Substitutions in a nanobody against a Marinobacter DUF1566 protein

The starting design is a nanobody (VHH) modelled with all three CDR loops and part of its framework against a DUF1566 domain-containing protein from Marinobacter. The target sequence may represent just one domain of that protein. All structures and changes in binding described here come from computation, not experiment.

Target sequence: MQKRFSALVMASAFTVLSASNVYAAPECKGESLTPDSQFTLMEDQVLDKKTELVWKRCAEGMSWNDGACAGEAAQLTYEEAIARYDEDGSGWRLPDSDELMGLRAGRAYASGCIHPALNTTAFPGEEQVGGYWSSTPSYMSGAATSVDFRNGAPSDGTQRSKPLRIRLVKNQ

Starting nanobody: EVQLVESGGGLVQAGGSLGLSCSASGLTFSKYQMGWYRQAPGKQREFVARIYRLGDTFYADTVKGRFTISRDNAKNTVYLQMNSLKPEDTAVYYCSSHSSRGTYYWGQGTLVTVSS

Modelled complex:
Amino acid sequence: MQKRFSALVMASAFTVLSASNVYAAPECKGESLTPDSQFTLMEDQVLDKKTELVWKRCAEGMSWNDGACAGEAAQLTYEEAIARYDEDGSGWRLPDSDELMGLRAGRAYASGCIHPALNTTAFPGEEQVGGYWSSTPSYMSGAATSVDFRNGAPSDGTQRSKPLRIRLVKNQ
Amino acid sequence: EVQLVESGGGLVQAGGSLGLSCSASGLTFSKYQMGWYRQAPGKQREFVARIYRLGDTFYADTVKGRFTISRDNAKNTVYLQMNSLKPEDTAVYYCSSHSSRGTYYWGQGTLVTVSS
């Protein structure tokens, strides 16, 4: 769910006739749901000390490069993601919906503001912003569960054919 | 055998409050997401609220700010506190649980009727 703000103007010296779209919502002041202190950074991986889970810091398809995630994130349908990553023997797997929700840094619905939906110290780069598959099926036919880290919103109704990003997790 | 048993439904006047509870057995409660769904006559079952294994919550837009989901893992119970009730909230309310593997369990439902 996107909240669109029709807005006017952060004019410098020039007034354009209109700014087409200006997102004016400020970052929320509250504490992060997943503060930096919750994470132990380990190169391309991060330990979440609250859950004792280890996450890849880059979405699949991207490469860790000296403190940043480079490249483009792979986007897979649900069945492609399950076939590729579910129980492949490496220990790395798709997160279930609880685990994926555990990465939310904030809720998009705080009054008049937007939290960062994902901790950017642990998971750097705007290219990682978007929808992610969980391994958890949905009760809704043809759908599976996902979390959108643009706004921190979970969904039970995401069509399985939709291509979404993947973030892998393992037990410590 | 997993069993989910709802209670607390009944008739309430618009603007009133009602608390639902759901007792779970046959599962390791702390390892499950718990939720509430509802179904009005002639309509599809719709999501109301969910509480995740790790404690985060999520609400349908139609109930946000009025309903509160909570859980007591020691009692294997999930609650739905419903405030500022409207006639549109009239429905059978179902408790749900599901595992990380997507197995969903459902209760039998409890009827909530909100009179105008």
């Amino acid at each position: 769910m996107q909240k669109r703000f029709s807005a006017l103007v952060m004019a410098s010296a020039f007034t354009v006739l209109s700014a087409s779209n200006v997102y004016a919502a400020p970052e929320c002041k509250g504490e992060s749901l997943t503060p930096d202190s919750q994470f132990t950074l380990m190169e391309d991986q991060v330990l979440d000390k609250k859950t004792e889970l280890v996450w890849k810091r880059c979405a699949e398809g991207m490469s860790w490069n000296d403190g940043a995630c480079a490249g483009e994130a792979a986007q897979l349908t649900y069945e492609e993601a399950i076939a590729r990553y579910d129980e492949d023997g490496s220990g790395w797997r798709l997160p279930d919906s609880d685990e994926l929700m555990g990465l939310r840094a904030g809720r998009a619905y705080a009054s008049g503001c937007i939290h960062p939906a994902l901790n950017t110290t642990a998971f750097p780069g705007e290219e990682q912003v978007g929808g992610y598959w969980s391994s958890t099926p949905s009760y809704m036919s043809g759908a599976a569960t996902s979390v959108d880290f643009r706004n921190g919103a979970p969904s039970d109704g995401t069509q399985r054919s939709k291509p979404l990003r993947i973030r892998l997790v393992k037990n410590q | 055998e997993v069993q989910l048993v709802e209670s607390g439904g009944g008739l309430v006047q618009a603007g009133g409050s009602l608390g639902l509870s759901c007792s779970a057995s046959g599962l390791t409660f702390s390892k499950y997401q718990m939720g509430w769904y509802r179904q009005a006559p002639g309509k599809q079952r719709e999501f109301v609220a969910r509480i995740y294994r790790l404690g985060d919550t999520f609400y349908a837009d139609t109930v946000k700010g009025r309903f509160t989901i909570s859980r007591d893992n020691a009692k294997n119970t999930v609650y739905l506190q419903m405030n500022s009730l409207k006639p549109e909230d009239t429905a059978v309310y179902y408790c749900s649980s599901h595992s990380s593997r997507g197995t969903y369990y459902w209760g039998q439902g409890t009827l909530v009727t909100v009179s105008s």

Residues are numbered sequentially along each chain, without an antibody numbering scheme. The binder's CDR1 and CDR2 sit against a short, acidic target helix and its surroundings. Binder Gln33 hydrogen bonds to target Ser97 and Asp98, while binder Arg53 forms salt bridges with target Asp96 and Asp98. The binder's Tyr52 lies against target Asp98, Met101 and Pro154, and its Phe58 also rests on that proline. Binder Asp56 pairs with target Arg104 and Arg107, and binder Arg50 and Tyr37 engage target Asp156.

CDR3 meets mainly a target loop. Binder His98 and Ser100 contact target Thr136, and binder Tyr104 joins the framework residues Tyr37 and Trp106 around target Tyr139.

Each trial alters the parent sequence, meaning the best design so far, and is compared with it.

1. The binder's Tyr104, in CDR3, packs against target Tyr139. What follows from changing Tyr104 to Phe? The substitution is predicted to be beneficial, and it enters the parent sequence. Phe104 keeps the contact with Tyr139, while binder Asp56 gains packing against target Met101 and loses its salt bridge to target Arg107. The ring appears to be the useful part of this side chain, and removing the hydroxyl may spare the cost of partly burying a polar group.

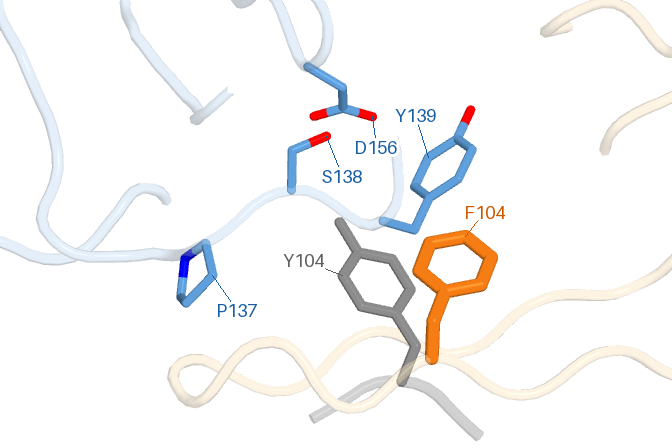
Binder Tyr104 to Phe, with the old side chain in gray, the new one in orange, and target Pro137, Ser138, Tyr139 and Asp156 in blue. Each close-up shows one of several predicted models, with close polar atoms joined by dashes; a bond that most other predictions lack is treated as absent in the text.

2. In CDR2, binder Arg53 forms salt bridges with target Asp96 and Asp98, and it also holds Asp98 through packing and a backbone hydrogen bond. How does Arg53 to Ser fare? The predicted effect is strongly negative, so Arg53 stays. The variant cannot be placed on the target with confidence. Serine is short and uncharged, so it presumably leaves this acidic patch without a positive partner.

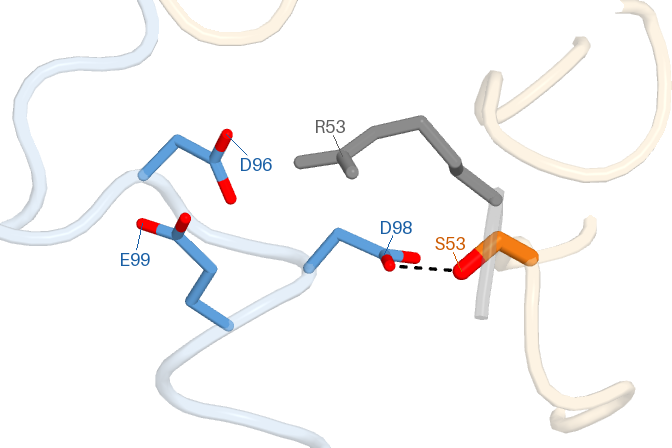
Binder Arg53 to Ser, beside target Asp96, Asp98 and Glu99.

3. Binder Phe58, also in CDR2, rests on Ala153 and Pro154 in a target strand. What is the effect of Phe58 to Met? This substitution is expected to reduce affinity sharply and is not kept. No dependable model of the complex emerges. Methionine is hydrophobic too, but aromatic faces stack well on proline rings, and a flexible chain is probably a poor replacement for that flat surface.

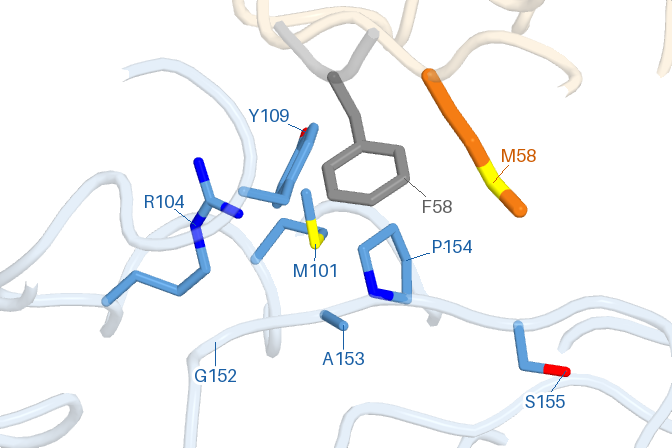
Binder Phe58 to Met, with target Ala153, Pro154 and nearby residues including Met101 and Arg104.

4. The binder's Phe104 lies against target Tyr139. What happens on changing Phe104 to Asn? It is predicted to be highly deleterious, and the parent sequence keeps Phe104. The binder's position on the target becomes uncertain. A small polar amide offers little surface to a tyrosine ring, which suggests that the lost aromatic packing matters.

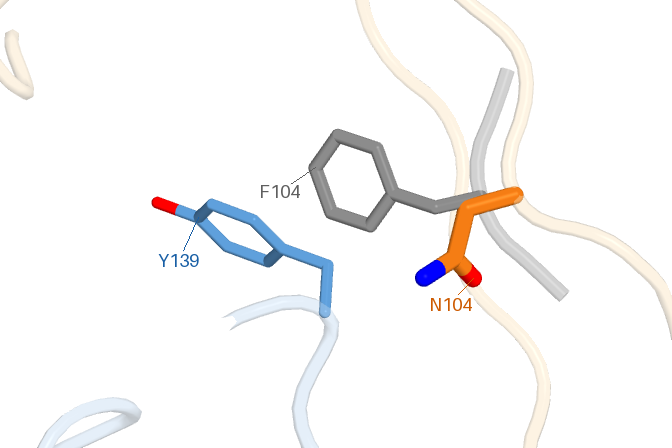
Binder Phe104 to Asn near target Tyr139, with the variant overlaid on the parent's pose.

5. In the parent sequence, binder Tyr52 of CDR2 packs against Ser97, Asp98 and Met101 of the target helix, as well as target Pro154. What does Tyr52 to Glu do? The predicted effect is large and negative, so Tyr52 is retained. The variant has no reliable binding arrangement. Glutamate removes a broad ring spanning helix and strand, and it would bring a negative charge close to target Asp98. Either could contribute.

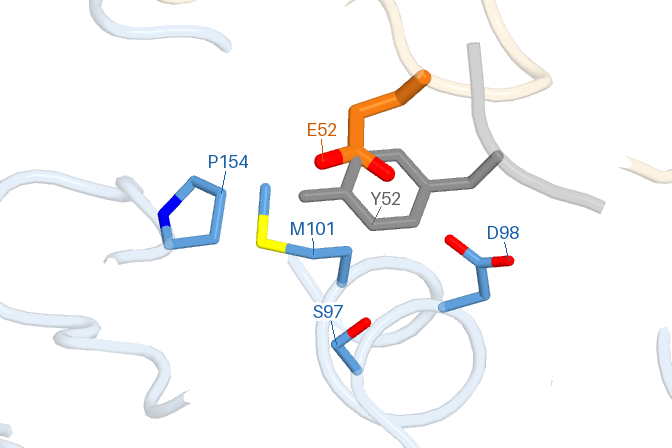
Binder Tyr52 to Glu, among target Ser97, Asp98, Met101 and Pro154.

6. In CDR3, binder Ser99 only grazes target Thr136, and binder Arg101 only grazes target Pro137. How does the design respond to Ser99 to Arg together with Arg101 to Trp? The pair is expected to reduce affinity greatly, and neither substitution is carried forward. The modelled placement is unreliable. Both new side chains are bulky and might crowd or reshape the loop, but the effect cannot be assigned to either one.

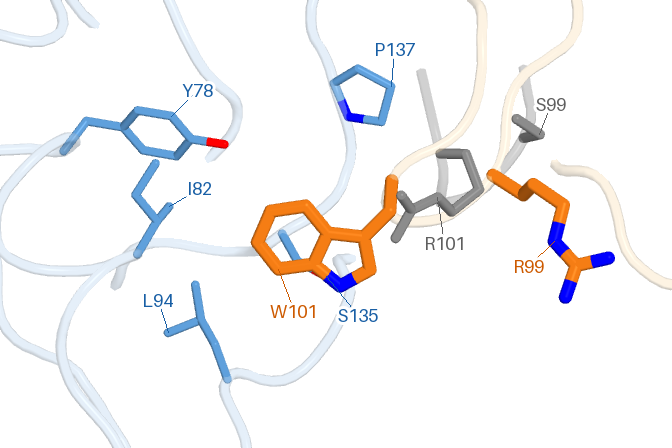
Binder Ser99 to Arg and Arg101 to Trp, with target Tyr78, Ile82, Leu94, Ser135 and Pro137.

7. Binder Ser99 makes only marginal contact with target Thr136. What comes of Ser99 to Ala on its own? The substitution is predicted to be strongly deleterious, and Ser99 remains. Alanine keeps the same faint contact, but neighboring binder His98 loses a hydrogen bond to the backbone of target Pro137, and binder Asp56 loses its packing on target Met101. Since both a small and a large replacement appear in poorly faring variants, the serine may help set the shape of CDR3, perhaps through its hydroxyl.

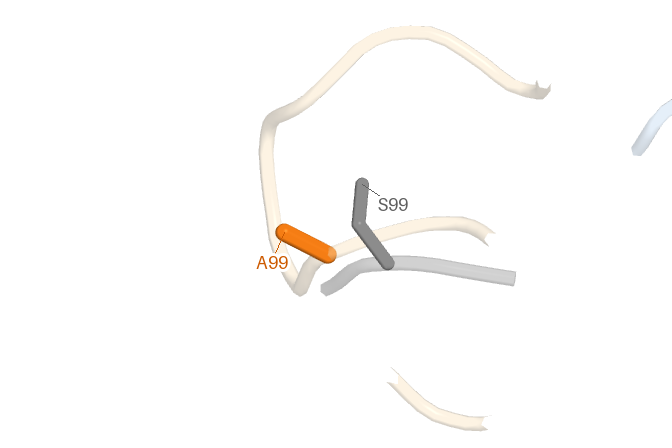
Binder Ser99 to Ala, with no target residue near enough to be drawn.

8. Binder Arg53 pairs with target Asp96 and Asp98 and packs against the latter. What is the result of Arg53 to Tyr? Affinity is expected to fall steeply, leaving the parent sequence unchanged. Tyrosine preserves the packing and backbone hydrogen bond with Asp98 but cannot form the salt bridges. The binder's Trp106 gains contact with target Tyr139, while its Gln33, Asp56 and Phe58 lose packing on target Asp98, Met101 and Ala153, respectively. Together with the serine variant, this suggests that the position needs positive charge and that bulk alone is insufficient.

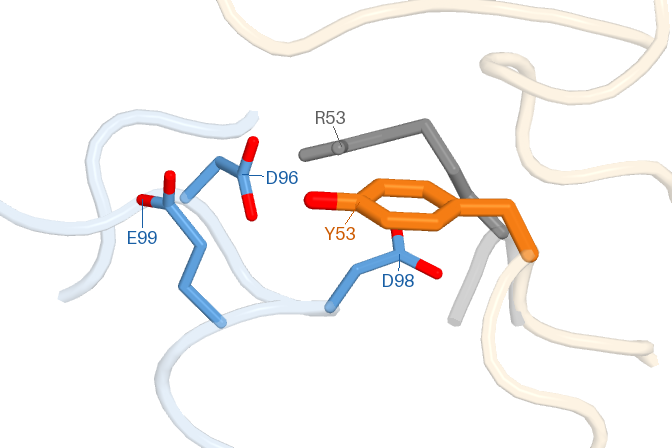
Binder Arg53 to Tyr, next to target Asp96, Asp98 and Glu99.

9. The ring of binder Phe58 covers target Ala153 and Pro154. How does Phe58 to Glu compare? The predicted effect is strongly negative, and the substitution is dropped. Yet Glu58 forms salt bridges with target Arg104 and Arg107 and still touches Pro154. Binder Tyr37 also gains a hydrogen bond to target Asp156, and binder Trp106 packs on target Tyr139. Against these gains, the Ala153 contact disappears, as do the links from binder Asp56 to target Met101 and from binder His98 to target Pro137. Salt bridges near solvent often yield little net energy, and here they seem unable to make up for the ring.

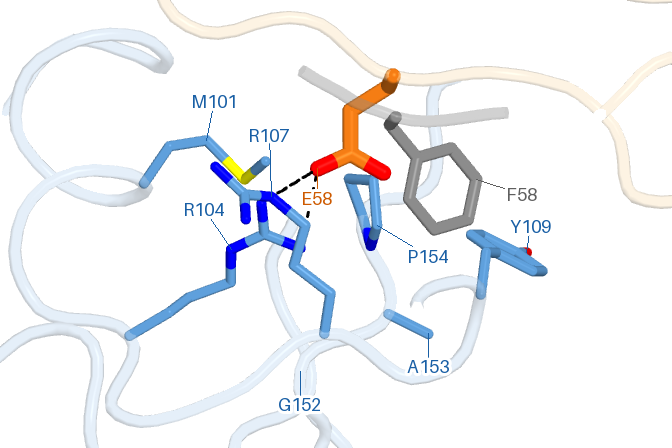
Binder Phe58 to Glu, with target residues including Arg104, Arg107, Ala153 and Pro154.

10. Binder Tyr52 spans target Ser97, Asp98, Met101 and Pro154. What follows from Tyr52 to Leu? This is predicted to be highly deleterious, so the tyrosine stays. No trustworthy pose is found. Leucine carries no charge, so repulsion cannot be the common explanation for this result and the glutamate one. More likely, the site needs the reach and flat shape of tyrosine, and possibly its hydroxyl.

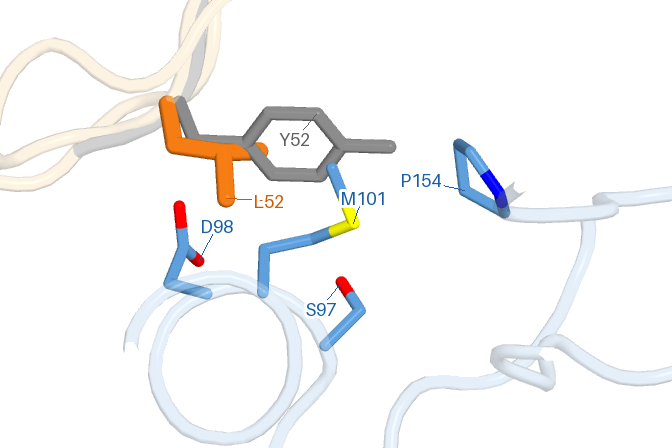
Binder Tyr52 to Leu, overlaid on the parent's pose, with target Ser97, Asp98, Met101 and Pro154.

11. Binder Phe104 makes its contact with target Tyr139. What does Phe104 to Lys bring? It is expected to reduce affinity substantially and is not adopted. The complex can no longer be modelled with confidence. Lysine can in principle lay its charge against an aromatic ring, but there is no sign of that helping here. As with asparagine, the likely problem is a polar side chain where a ring fits better.

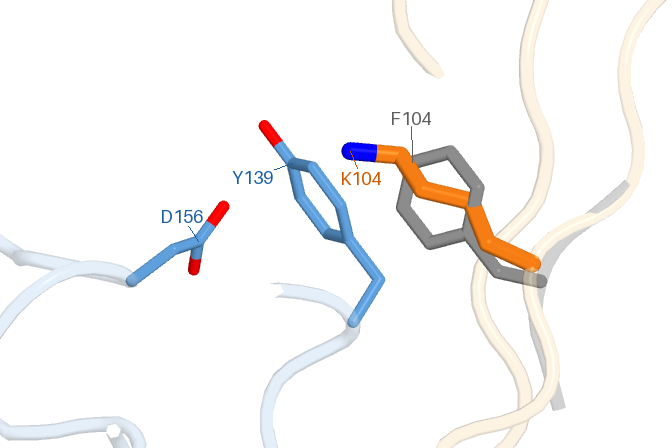
Binder Phe104 to Lys, overlaid on the parent's pose, with target Tyr139 and Asp156.

12. Binder Phe58 sits over target Ala153 and Pro154. What happens with Phe58 to Ser? A large negative effect is predicted, and the parent sequence stands. Where the variant would sit is unclear. Serine is probably too small to cover this part of the strand, and like methionine and glutamate it has no aromatic face to offer the proline.

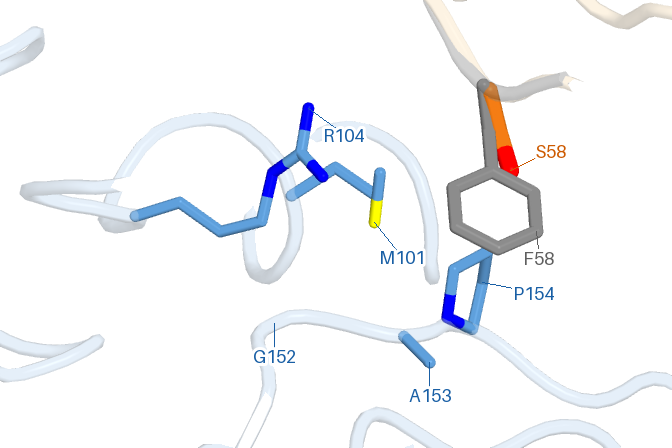
Binder Phe58 to Ser, near target Met101, Arg104, Gly152, Ala153 and Pro154.

13. With binder Phe58 packed on target Ala153 and Pro154, what is the effect of Phe58 to Tyr? The substitution is expected to enhance affinity, and it joins Phe104 in the parent sequence. Tyr58 packs against the same target residues, consistent with the need for a ring inferred from the other replacements. No new hydrogen bond appears, so the contacts do not explain the advantage over phenylalanine.

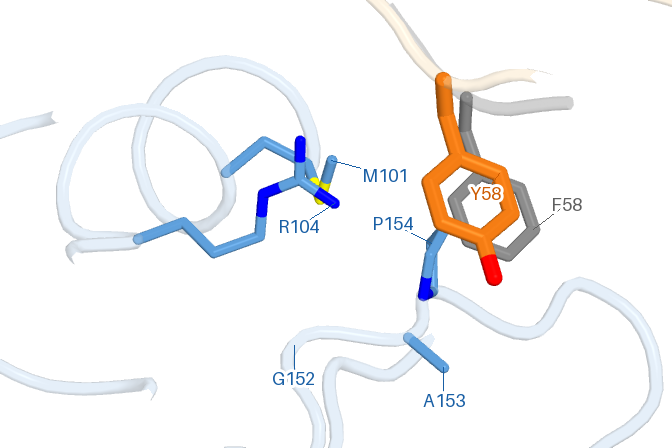
Binder Phe58 to Tyr, near target Met101, Arg104, Gly152, Ala153 and Pro154.

14. Binder Gly102, in CDR3, just brushes target Pro137. How does Gly102 to Val fare? The predicted effect is strongly negative, so the glycine is kept. Valine makes no closer contact with Pro137. Elsewhere, binder Trp106 gains packing on target Tyr139, and binder Thr57 loses a backbone hydrogen bond to target Arg104. Glycine permits backbone angles that are difficult for other residues, so valine may strain the loop.

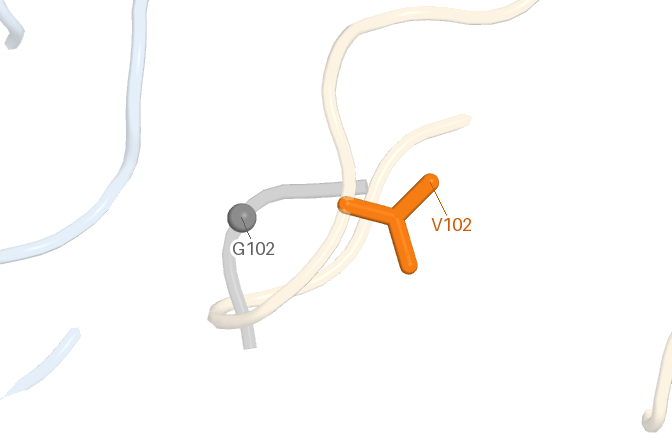
Binder Gly102 to Val, with the parent overlaid on the variant's pose and no target residue within drawing range.

15. Binder Gly102 lies at the fringe of the interface by target Pro137. What does Gly102 to Met do? This substitution is predicted to be very deleterious and is set aside. Met102 has no consistent contact with the target, although binder Asp56 gains a salt bridge to target Arg104. The contacts do not account for the loss. Since branched valine and unbranched methionine both fare poorly, the loop probably depends on glycine's flexibility or small size.

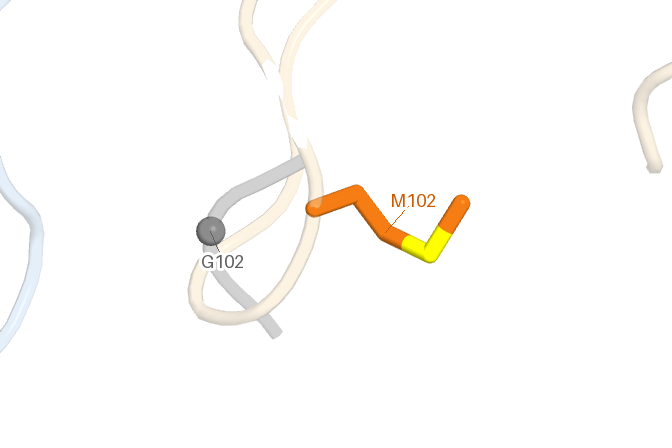
Binder Gly102 to Met, with the parent overlaid on the variant's pose and no target residue close enough to show.

16. Binder Thr57, in CDR2, makes a backbone hydrogen bond to target Arg104, while binder Thr103, in CDR3, has no lasting contact with the target. What comes of combining Thr57 to Ile with Thr103 to Glu? The predicted effect is positive, and both substitutions enter the parent sequence. Ile57 only grazes Arg104, and Glu103 remains without a steady partner on the target. The hydrogen bond thus seems dispensable, but the contacts do not explain the gain, and neither substitution can be credited alone.

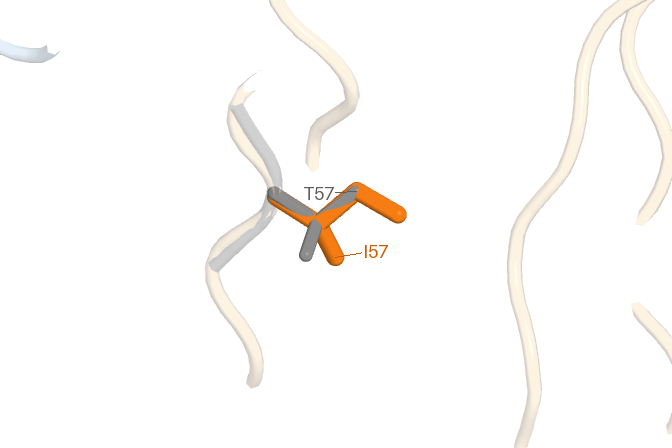
Binder Thr57 to Ile, with no target residue near enough to appear.

17. Binder Gln33, in CDR1, hydrogen bonds to target Ser97 and Asp98 and packs against Asp98. What is the result of Gln33 to Asn? It is expected to reduce affinity markedly, and Gln33 is retained. The variant yields no convincing pose. Asparagine has the same amide on a chain one carbon shorter, which suggests that the hydrogen bonds to the helix depend on glutamine's reach.

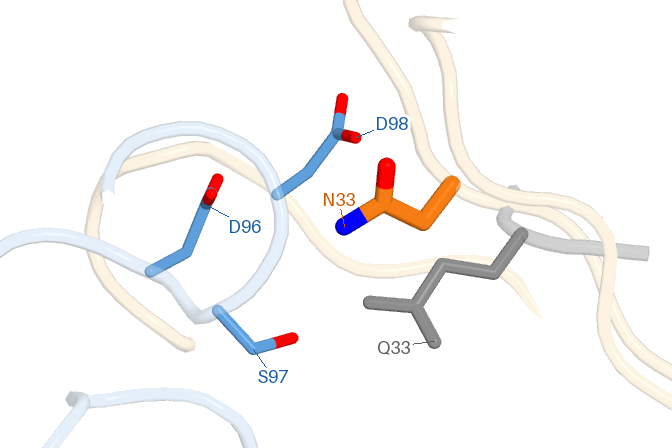
Binder Gln33 to Asn, beside target Asp96, Ser97 and Asp98.

The best design overall is the one from trial 16, carrying Thr57 to Ile, Phe58 to Tyr, Thr103 to Glu and Tyr104 to Phe. Its interface is modelled with confidence, and its predicted binding is far better than that of the starting design.

Final nanobody: EVQLVESGGGLVQAGGSLGLSCSASGLTFSKYQMGWYRQAPGKQREFVARIYRLGDIYYADTVKGRFTISRDNAKNTVYLQMNSLKPEDTAVYYCSSHSSRGEFYWGQGTLVTVSS

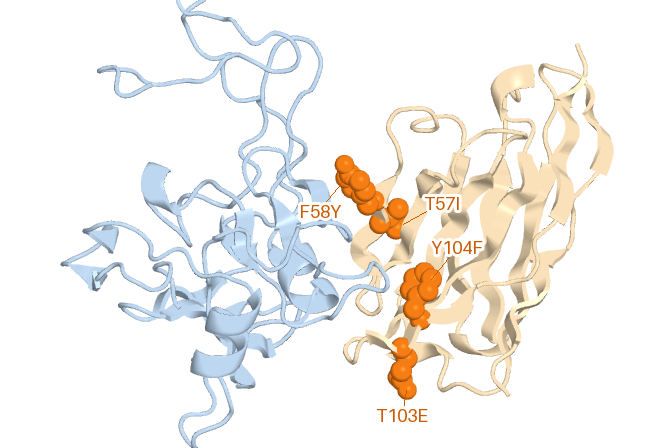
The whole final complex, with the target in pale blue, the binder in pale orange and the side chains that differ from the start as orange spheres.

Against this target, the predictions favor charge matching and well-placed hydrogen bonds at the acidic helix. Binder position 53 calls for arginine, which in the final model pairs with target Asp96, Asp98 and Glu99. Binder position 33 calls for glutamine, long enough to reach target Ser97 and Asp98. The binder's Arg50 and Tyr37 at target Asp156, Leu54 and Asp56 along the helix, His98 and Ser100 at the target loops, and Trp106 at target Tyr139 also contribute contacts, although none is varied in these trials.

Around those polar contacts, the predictions favor aromatic rings: binder Tyr52 against the target helix at Ser97, Asp98 and Met101, binder Tyr58 on target Ala153 and Pro154, and binder Phe104 on target Tyr139. They disfavor every nonaromatic replacement tried at these positions, even one that adds salt bridges. They also favor leaving the binder's Ser99 and Gly102 in place, probably because these small residues shape CDR3 despite hardly touching the target.